Substitutions in a minibinder against an outer membrane protein beta-barrel domain

The target is an outer membrane protein beta-barrel domain from Shewanella, and the binder is a minibinder of 73 residues.

Target sequence: MIKGKAGIAAITCGMYLLVNIANATETKGMYVGLGVSRINVELSVDNLGSVDISNNMLGILLGYQFNDYFSVEARGYSNLSDEDIGGVNVEVDHQFNALIRGGYLIAQYFKPYVLFGYGTSKLSVSGLSESDEDIVYGLGLSVNDGRPLHLEVEWQKSYDNKFDGYGLEADSFQANLVYYF

Starting binder sequence: SNPDAERAAKEQELENNFKLLIALVFFIRFAERKLKATDDKDEKKRYRKKIKAGEERAAAVEARMDELEAELN

Every structure and every verdict on binding below was computed by structure prediction; none was measured in a laboratory.

The first variant carried p.Ile22Tyr, p.Val25Lys and p.Lys50Tyr. In the starting design, the best design so far, the binder's Ile22 lay against the target's Val45, Leu48, Gly49 and Ser50, and Val25 covered Val45 and Leu48. On the second helix, Lys50 formed a salt bridge with the target's Glu130 and a hydrogen bond to the backbone of Ser129. The combination was predicted to be damaging, so the starting design was kept. Tyr22 held its patch and added a hydrogen bond to the backbone of Leu48, but Lys25 had only a marginal contact with Tyr166, and Tyr50 rested on Leu128 without the salt bridge. A likely reason is charge: one was put beside a nonpolar patch and another was lost opposite Glu130, though the three changes cannot be separated.

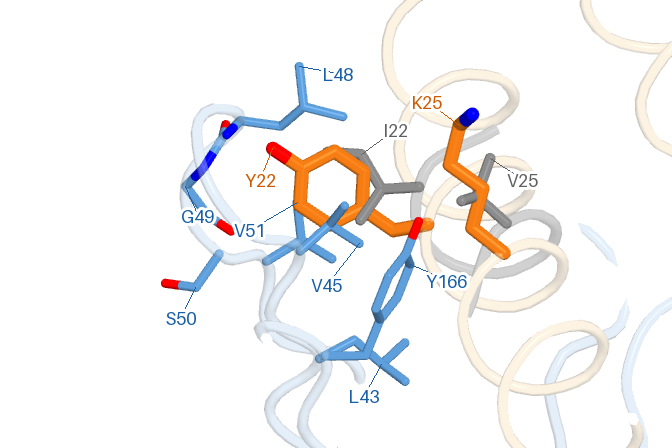
Close-up of p.Ile22Tyr and p.Val25Lys near target residues Val45, Leu48, Ser50 and Tyr166, with the old side chains gray, the new ones orange and the target's residues blue. Dashes in these pictures mark polar contacts in a single prediction; only those that persist from model to model count as bonds in the text.

The next variant, again built on the starting design, had one substitution, p.Arg46Asn. Arg46, on the binder's second helix, made a salt bridge with the target's Glu130. The change was predicted to be tolerated, with no real gain or loss, and was not carried forward. Asn46 had no steady contact with the target. The binder's Lys50 also pairs with Glu130, which may be why losing one positive charge here cost little.

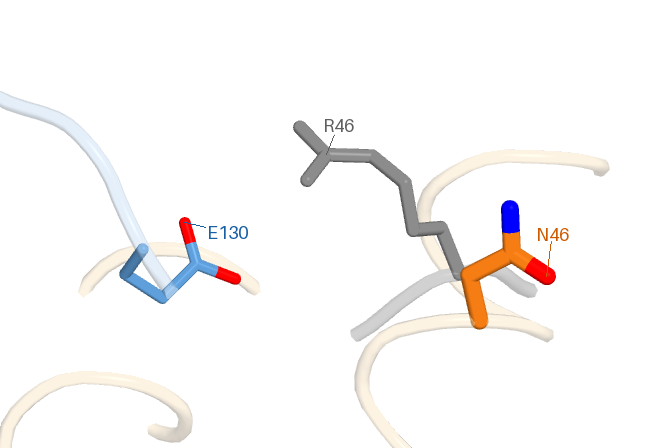
Close-up of p.Arg46Asn near the target's Glu130.

Two aromatic residues on the first helix changed in the next variant: p.Phe26Trp and p.Phe30His. Phe26 had covered the target's Leu43, Phe163, Tyr166, Gly167 and Leu168, while Phe30 lay against Glu130, Asp132 and Phe163. Together the substitutions were computed to be favorable, and this variant became the best design so far. Trp26 touched Leu43, Leu123, Tyr166 and Leu168 and hydrogen-bonded to the backbone of Gly167. His30 met Glu130, Phe163 and Tyr166, with a hydrogen bond to Tyr166. Both new side chains kept an aromatic face and added a polar contact, which may explain the gain, but the pair was not split.

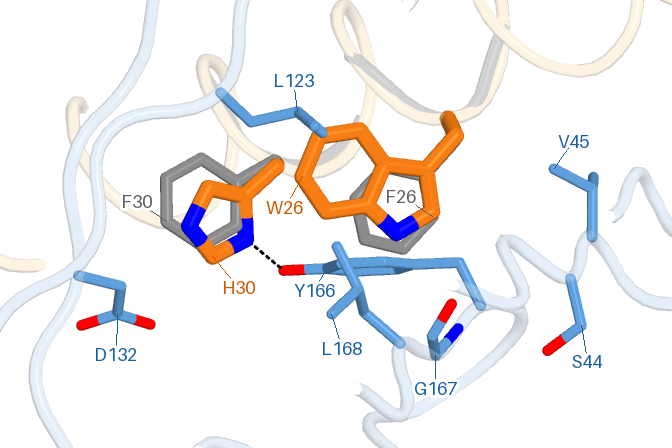
Close-up of p.Phe26Trp and p.Phe30His near target residues Leu123, Asp132, Tyr166, Gly167 and Leu168.

Position 30 was then tested alone with p.His30Asn, replacing the histidine that touched Glu130, Phe163 and Tyr166. By the model, this variant was about as likely to bind as its parent, and the best design so far stayed in place. Asn30 kept the hydrogen bond and the contact with the target's Tyr166 but gave up Glu130 and Phe163. The surviving polar contact may account for the small effect.

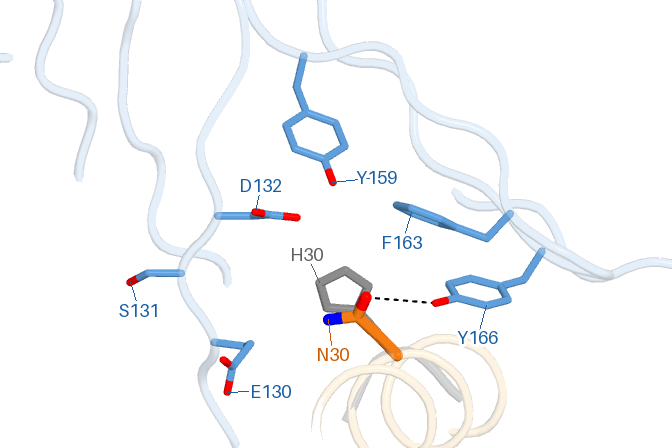
Close-up of p.His30Asn near target residues Glu130, Asp132, Phe163 and Tyr166.

In the following variant, p.Trp26Met replaced the tryptophan that lay against Leu43, Leu123, Tyr166 and Leu168 and bonded to the backbone of Gly167. The substitution was predicted to be tolerated and was not adopted. Met26 reached only Leu43 and Tyr166, and the hydrogen bond disappeared. Elsewhere, His30 gained a hydrogen bond to the target's Asp132 and Lys34 a salt bridge with Glu130; these may have offset the loss.

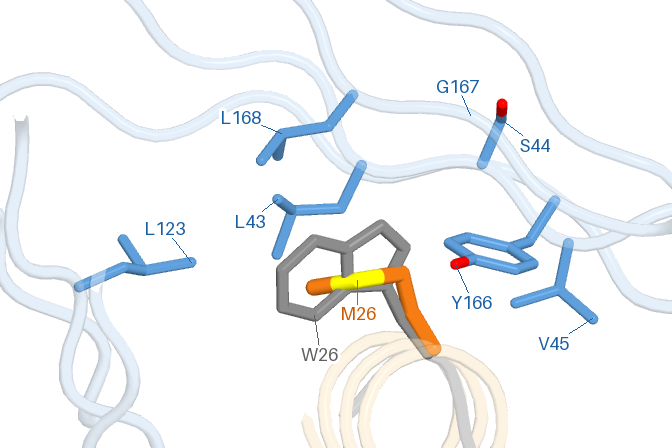
Close-up of p.Trp26Met near target residues Leu43, Leu123, Tyr166, Gly167 and Leu168.

Another variant paired p.Trp26Ile with p.Lys50Asp, changing that same tryptophan and the lysine that bridged to Glu130 and bonded to the backbone of Ser129. It was less likely to bind, by the model, and was set aside. Ile26 still covered Leu43, Ser44, Val45, Tyr166 and Leu168. Asp50, however, placed a negative charge close to the target's negative Glu130. Repulsion there is a plausible cause, though the isoleucine may have contributed.

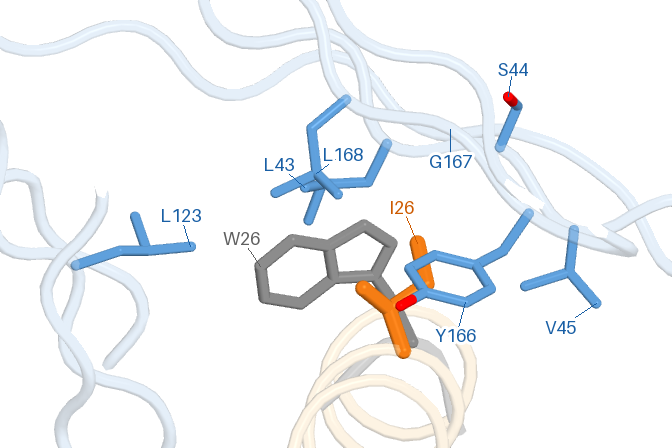
Close-up of p.Trp26Ile near target residues Leu43, Val45, Leu123, Tyr166 and Leu168.

The same tryptophan was next replaced by arginine, p.Trp26Arg, together with p.Phe18Met; Phe18 had rested on the target's Leu48. This variant was predicted to be severely damaging, and the best design so far did not change. The model gave no reliable placement for the complex, so new contacts cannot be read. A positive charge set among largely nonpolar neighbors may be to blame, but the methionine was never tested apart from it.

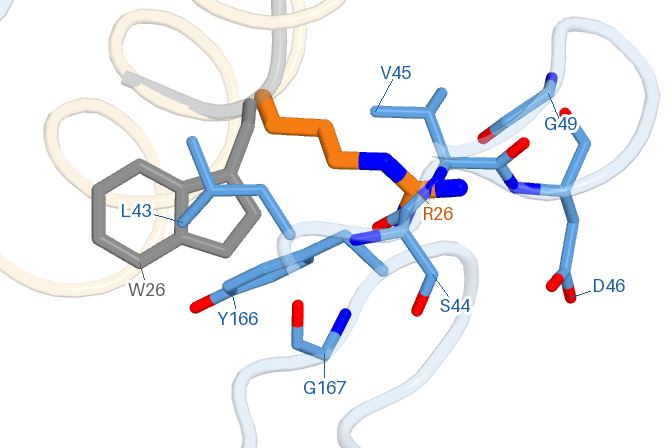
Close-up of p.Trp26Arg, laid onto the earlier design's pose, near target residues Leu43, Val45, Tyr166 and Gly167.

A further variant combined p.Trp26Phe with p.Tyr47Asn. Tyr47, on the second helix, had only a marginal contact with the target's Glu130. The pair was computed to be unfavorable and was not kept. Phe26 covered Leu43, Tyr166, Gly167 and Leu168 but lost Leu123 and the hydrogen bond to the backbone of Gly167, while Asn47 stayed marginal. The contacts do not settle the matter, since methionine at position 26 lost the same hydrogen bond at no clear cost.

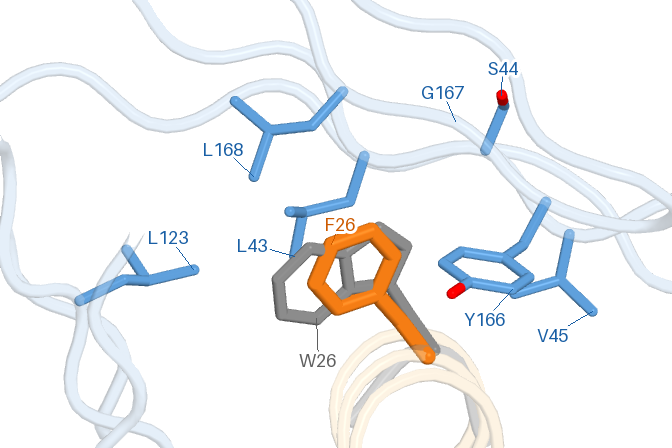
Close-up of p.Trp26Phe near target residues Leu43, Leu123, Tyr166, Gly167 and Leu168.

Attention then moved up the first helix to p.Leu20Arg, where the leucine had lain against the target's Val88. The substitution was predicted to be tolerated, leaving the best design so far as it was. Arg20 hydrogen-bonded to the backbone of Gly87, while the binder's Ala23 lost Val125 and His30 lost Phe163. The new polar contact may roughly have balanced the nonpolar ones given up.

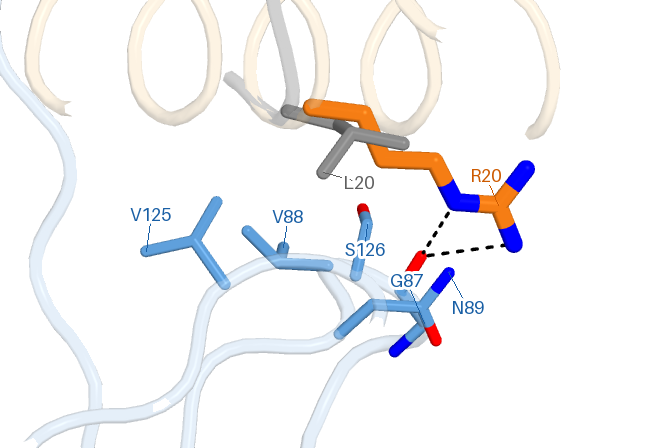
Close-up of p.Leu20Arg near target residues Gly87, Val88, Asn89 and Val125.

The next variant carried p.Lys19Met and p.Trp26Ser. Lys19 had touched the target's Val51, and Trp26 still had its broad contact with the barrel. The model saw no meaningful difference in expected binding, and the variant was not carried forward. Met19 covered both Val51 and Val88, whereas the small Ser26 made only faint contacts. The added nonpolar contact at position 19 may have helped to offset the loss at 26, but neither change was tried alone.

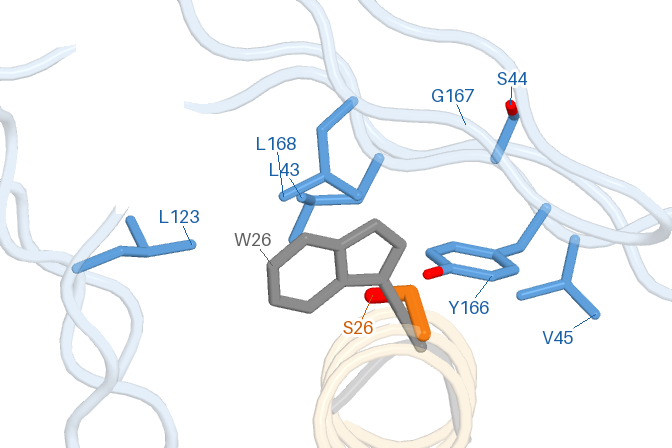
Close-up of p.Trp26Ser near target residues Leu43, Val45, Leu123, Tyr166 and Leu168.

Valine came next at position 19, p.Lys19Val, alongside p.Val25Ala, which altered the side chain resting on Val45 and Leu48. This variant was predicted to be damaging and was dropped. Val19 touched the target's Val51 and Ile53, but Ala25 kept only Val45, and the binder's Phe18 shifted from Leu48 to Val51. Alanine's smaller size may have weakened the cover over Leu48, though the two substitutions were not separated.

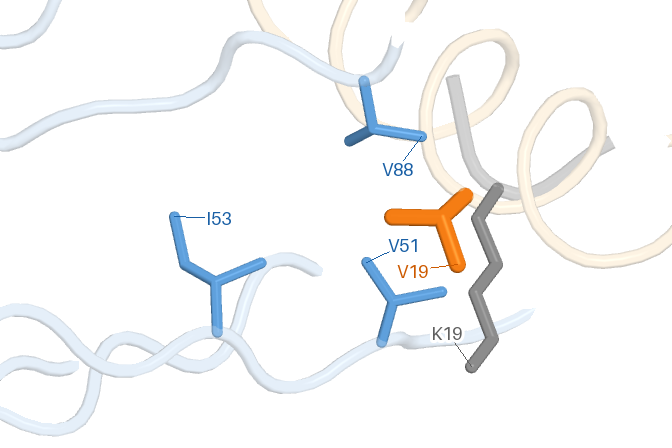
Close-up of p.Lys19Val near target residues Val51, Ile53 and Val88.

Position 20 returned with p.Leu20Gln, again replacing the leucine that lay against Val88. On its own, this substitution was predicted to be advantageous, and the variant became the best design so far. Gln20 touched the target's Val88 and Asn89, hydrogen-bonded to the backbone of Asn89 and formed another hydrogen bond with Ser126. A polar side chain that can bond to these loops probably suits the site better than leucine.

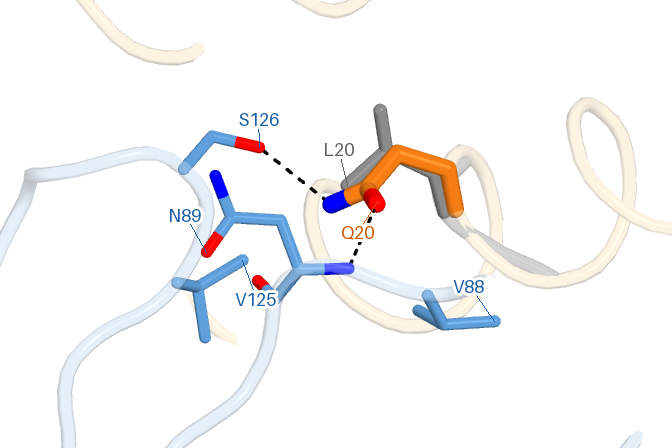
Close-up of p.Leu20Gln near target residues Val88, Asn89, Val125 and Ser126.

The following variant reversed that change with p.Gln20Leu and added p.Phe18Trp, at the residue resting on the target's Leu48. It was less likely to bind, by the model, so Gln20 stayed. Trp18 still covered Leu48, but Leu20 made only faint contacts with the loops and had neither hydrogen bond. Losing those bonds is the likelier cause, although the tryptophan cannot be cleared.

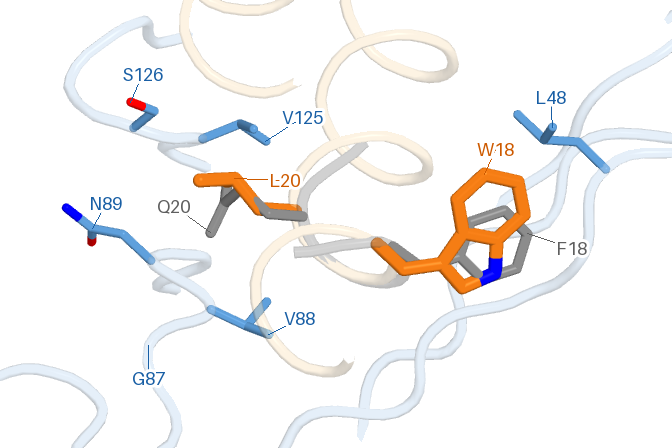
Close-up of p.Gln20Leu and p.Phe18Trp near target residues Leu48, Val88, Asn89 and Ser126.

Three neighbors on the first helix changed next: p.Leu24Met, p.Val25Met and p.Phe27Ile. Leu24 lay against the target's Val125, Val25 against Val45 and Leu48, and Phe27 against Val125, Leu128, Ser129 and Glu130. The set was computed to be highly unfavorable and was rejected. Met24 kept Val125, Met25 exchanged Val45 for Tyr166, and Ile27 lost Val125. Isoleucine is smaller than phenylalanine and not aromatic, which may matter, but these modest shifts do not explain so large a drop.

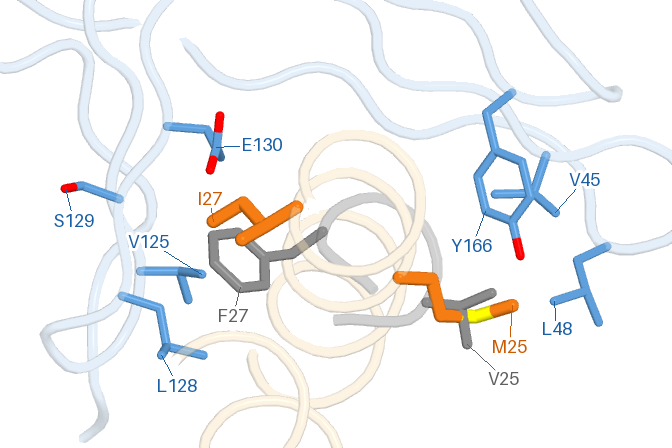
Close-up of p.Phe27Ile and p.Val25Met near target residues Val45, Leu48, Val125, Leu128 and Glu130.

The next variant combined p.His30Phe, p.Tyr47His and p.Arg57Tyr. His30 had touched Glu130 and Tyr166, with a hydrogen bond to the latter; Tyr47 lay against Glu130; and Arg57 rested on Leu128 and bonded to the backbone of Ser126. Together they were predicted to be advantageous, making this variant the best design so far. Phe30, the residue originally found there, covered the target's Glu130, Asp132, Phe163 and Tyr166. His47 hydrogen-bonded to Glu130, and Tyr57 lay against Ser126 and Leu128. Broader aromatic cover at position 30 may have helped, but credit cannot be divided among the three.

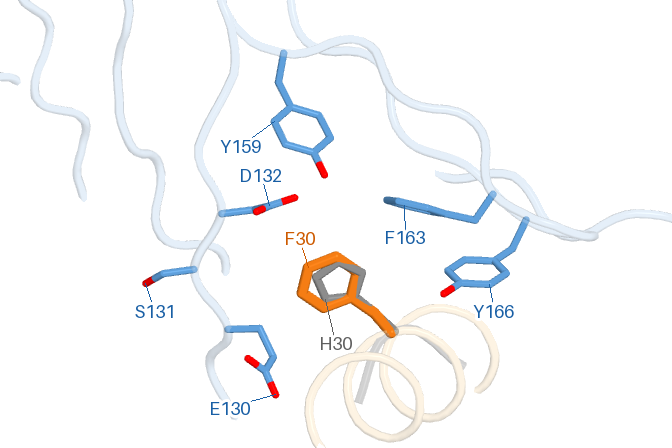
Close-up of p.His30Phe near target residues Glu130, Asp132, Phe163 and Tyr166.

Another triple variant carried p.Asn16Ser, p.Phe27Lys and p.Phe30His. Asn16 had hydrogen-bonded to the backbone of the target's Gly86, while Phe27 and Phe30 provided the aromatic contacts already described. The combination was predicted to be severely damaging and was discarded. Its pose was too uncertain to yield contacts. Replacing the aromatic Phe27 with a charged lysine is a reasonable suspect, but no single change was isolated.

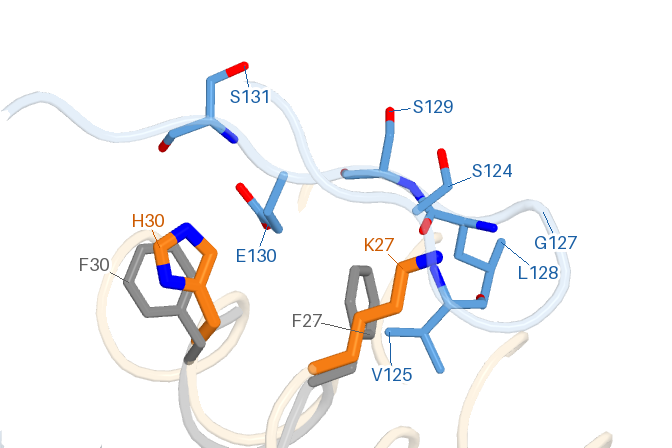
Close-up of p.Phe30His and p.Phe27Lys, laid onto the earlier design's pose, near target residues Val125, Leu128, Ser129 and Glu130.

The last variant had one substitution, p.Ile22Met, at the isoleucine covering Val45, Leu48, Gly49 and Ser50. It was computed to be unfavorable, so Ile22 remained. Met22 gained the target's Val51 but lost Gly49. Nearby, Val25 lost Leu48, and Arg29 lost two hydrogen bonds, one to the backbone of Gly165 and one from its own backbone to Tyr166. Methionine's different shape may have disturbed these neighbors.

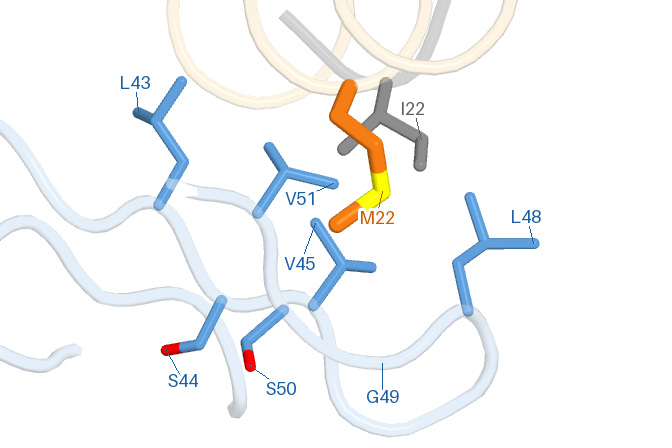
Close-up of p.Ile22Met near target residues Val45, Leu48, Gly49, Ser50 and Val51.

The overall best is therefore the variant that brought in Phe30, His47 and Tyr57, on top of Gln20 and Trp26. It is predicted to be a far better binder than the starting design.

Final binder sequence: SNPDAERAAKEQELENNFKQLIALVWFIRFAERKLKATDDKDEKKRHRKKIKAGEEYAAAVEARMDELEAELN

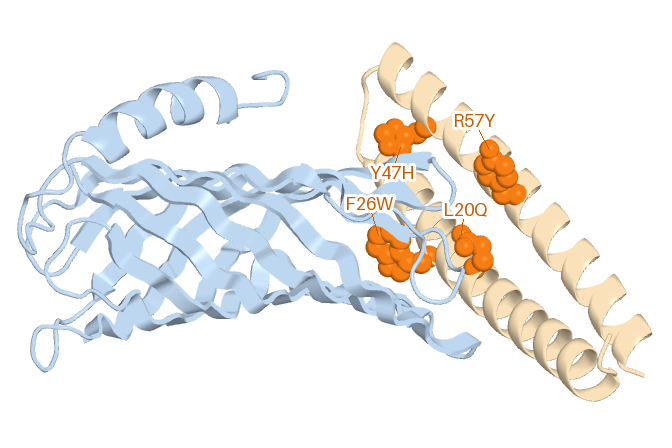
The whole final complex, with the target pale blue, the binder pale orange and the side chains that differ from the start shown as orange spheres.

What this target wants, as far as the predictions show, is a first helix that lays nonpolar side chains along the barrel strands. They favor Ile22 and Val25 over the target's Val45 and Leu48: methionine alone at position 22 was unfavorable, and every variant that changed position 25 fared worse, though always with other edits. They also favor keeping Phe27 against Val125 and Leu128, since both variants that altered it did very badly, again in company. Position 20, facing the loops, favors glutamine, whose polar side chain can hydrogen-bond to Asn89 and Ser126.

Position 26 is more forgiving. Tryptophan came in with a favorable pair, yet methionine was tolerated, as was serine alongside another change; arginine appeared only in a severely damaging pair and is best avoided. At position 30, phenylalanine is in the best design, but histidine and asparagine scarcely differed when compared directly. On the second helix, the predictions favor keeping Lys50 opposite Glu130 and avoiding a negative charge there, while Arg46 seems dispensable. His47 and Tyr57 belong to the best design, but their separate worth remains unknown.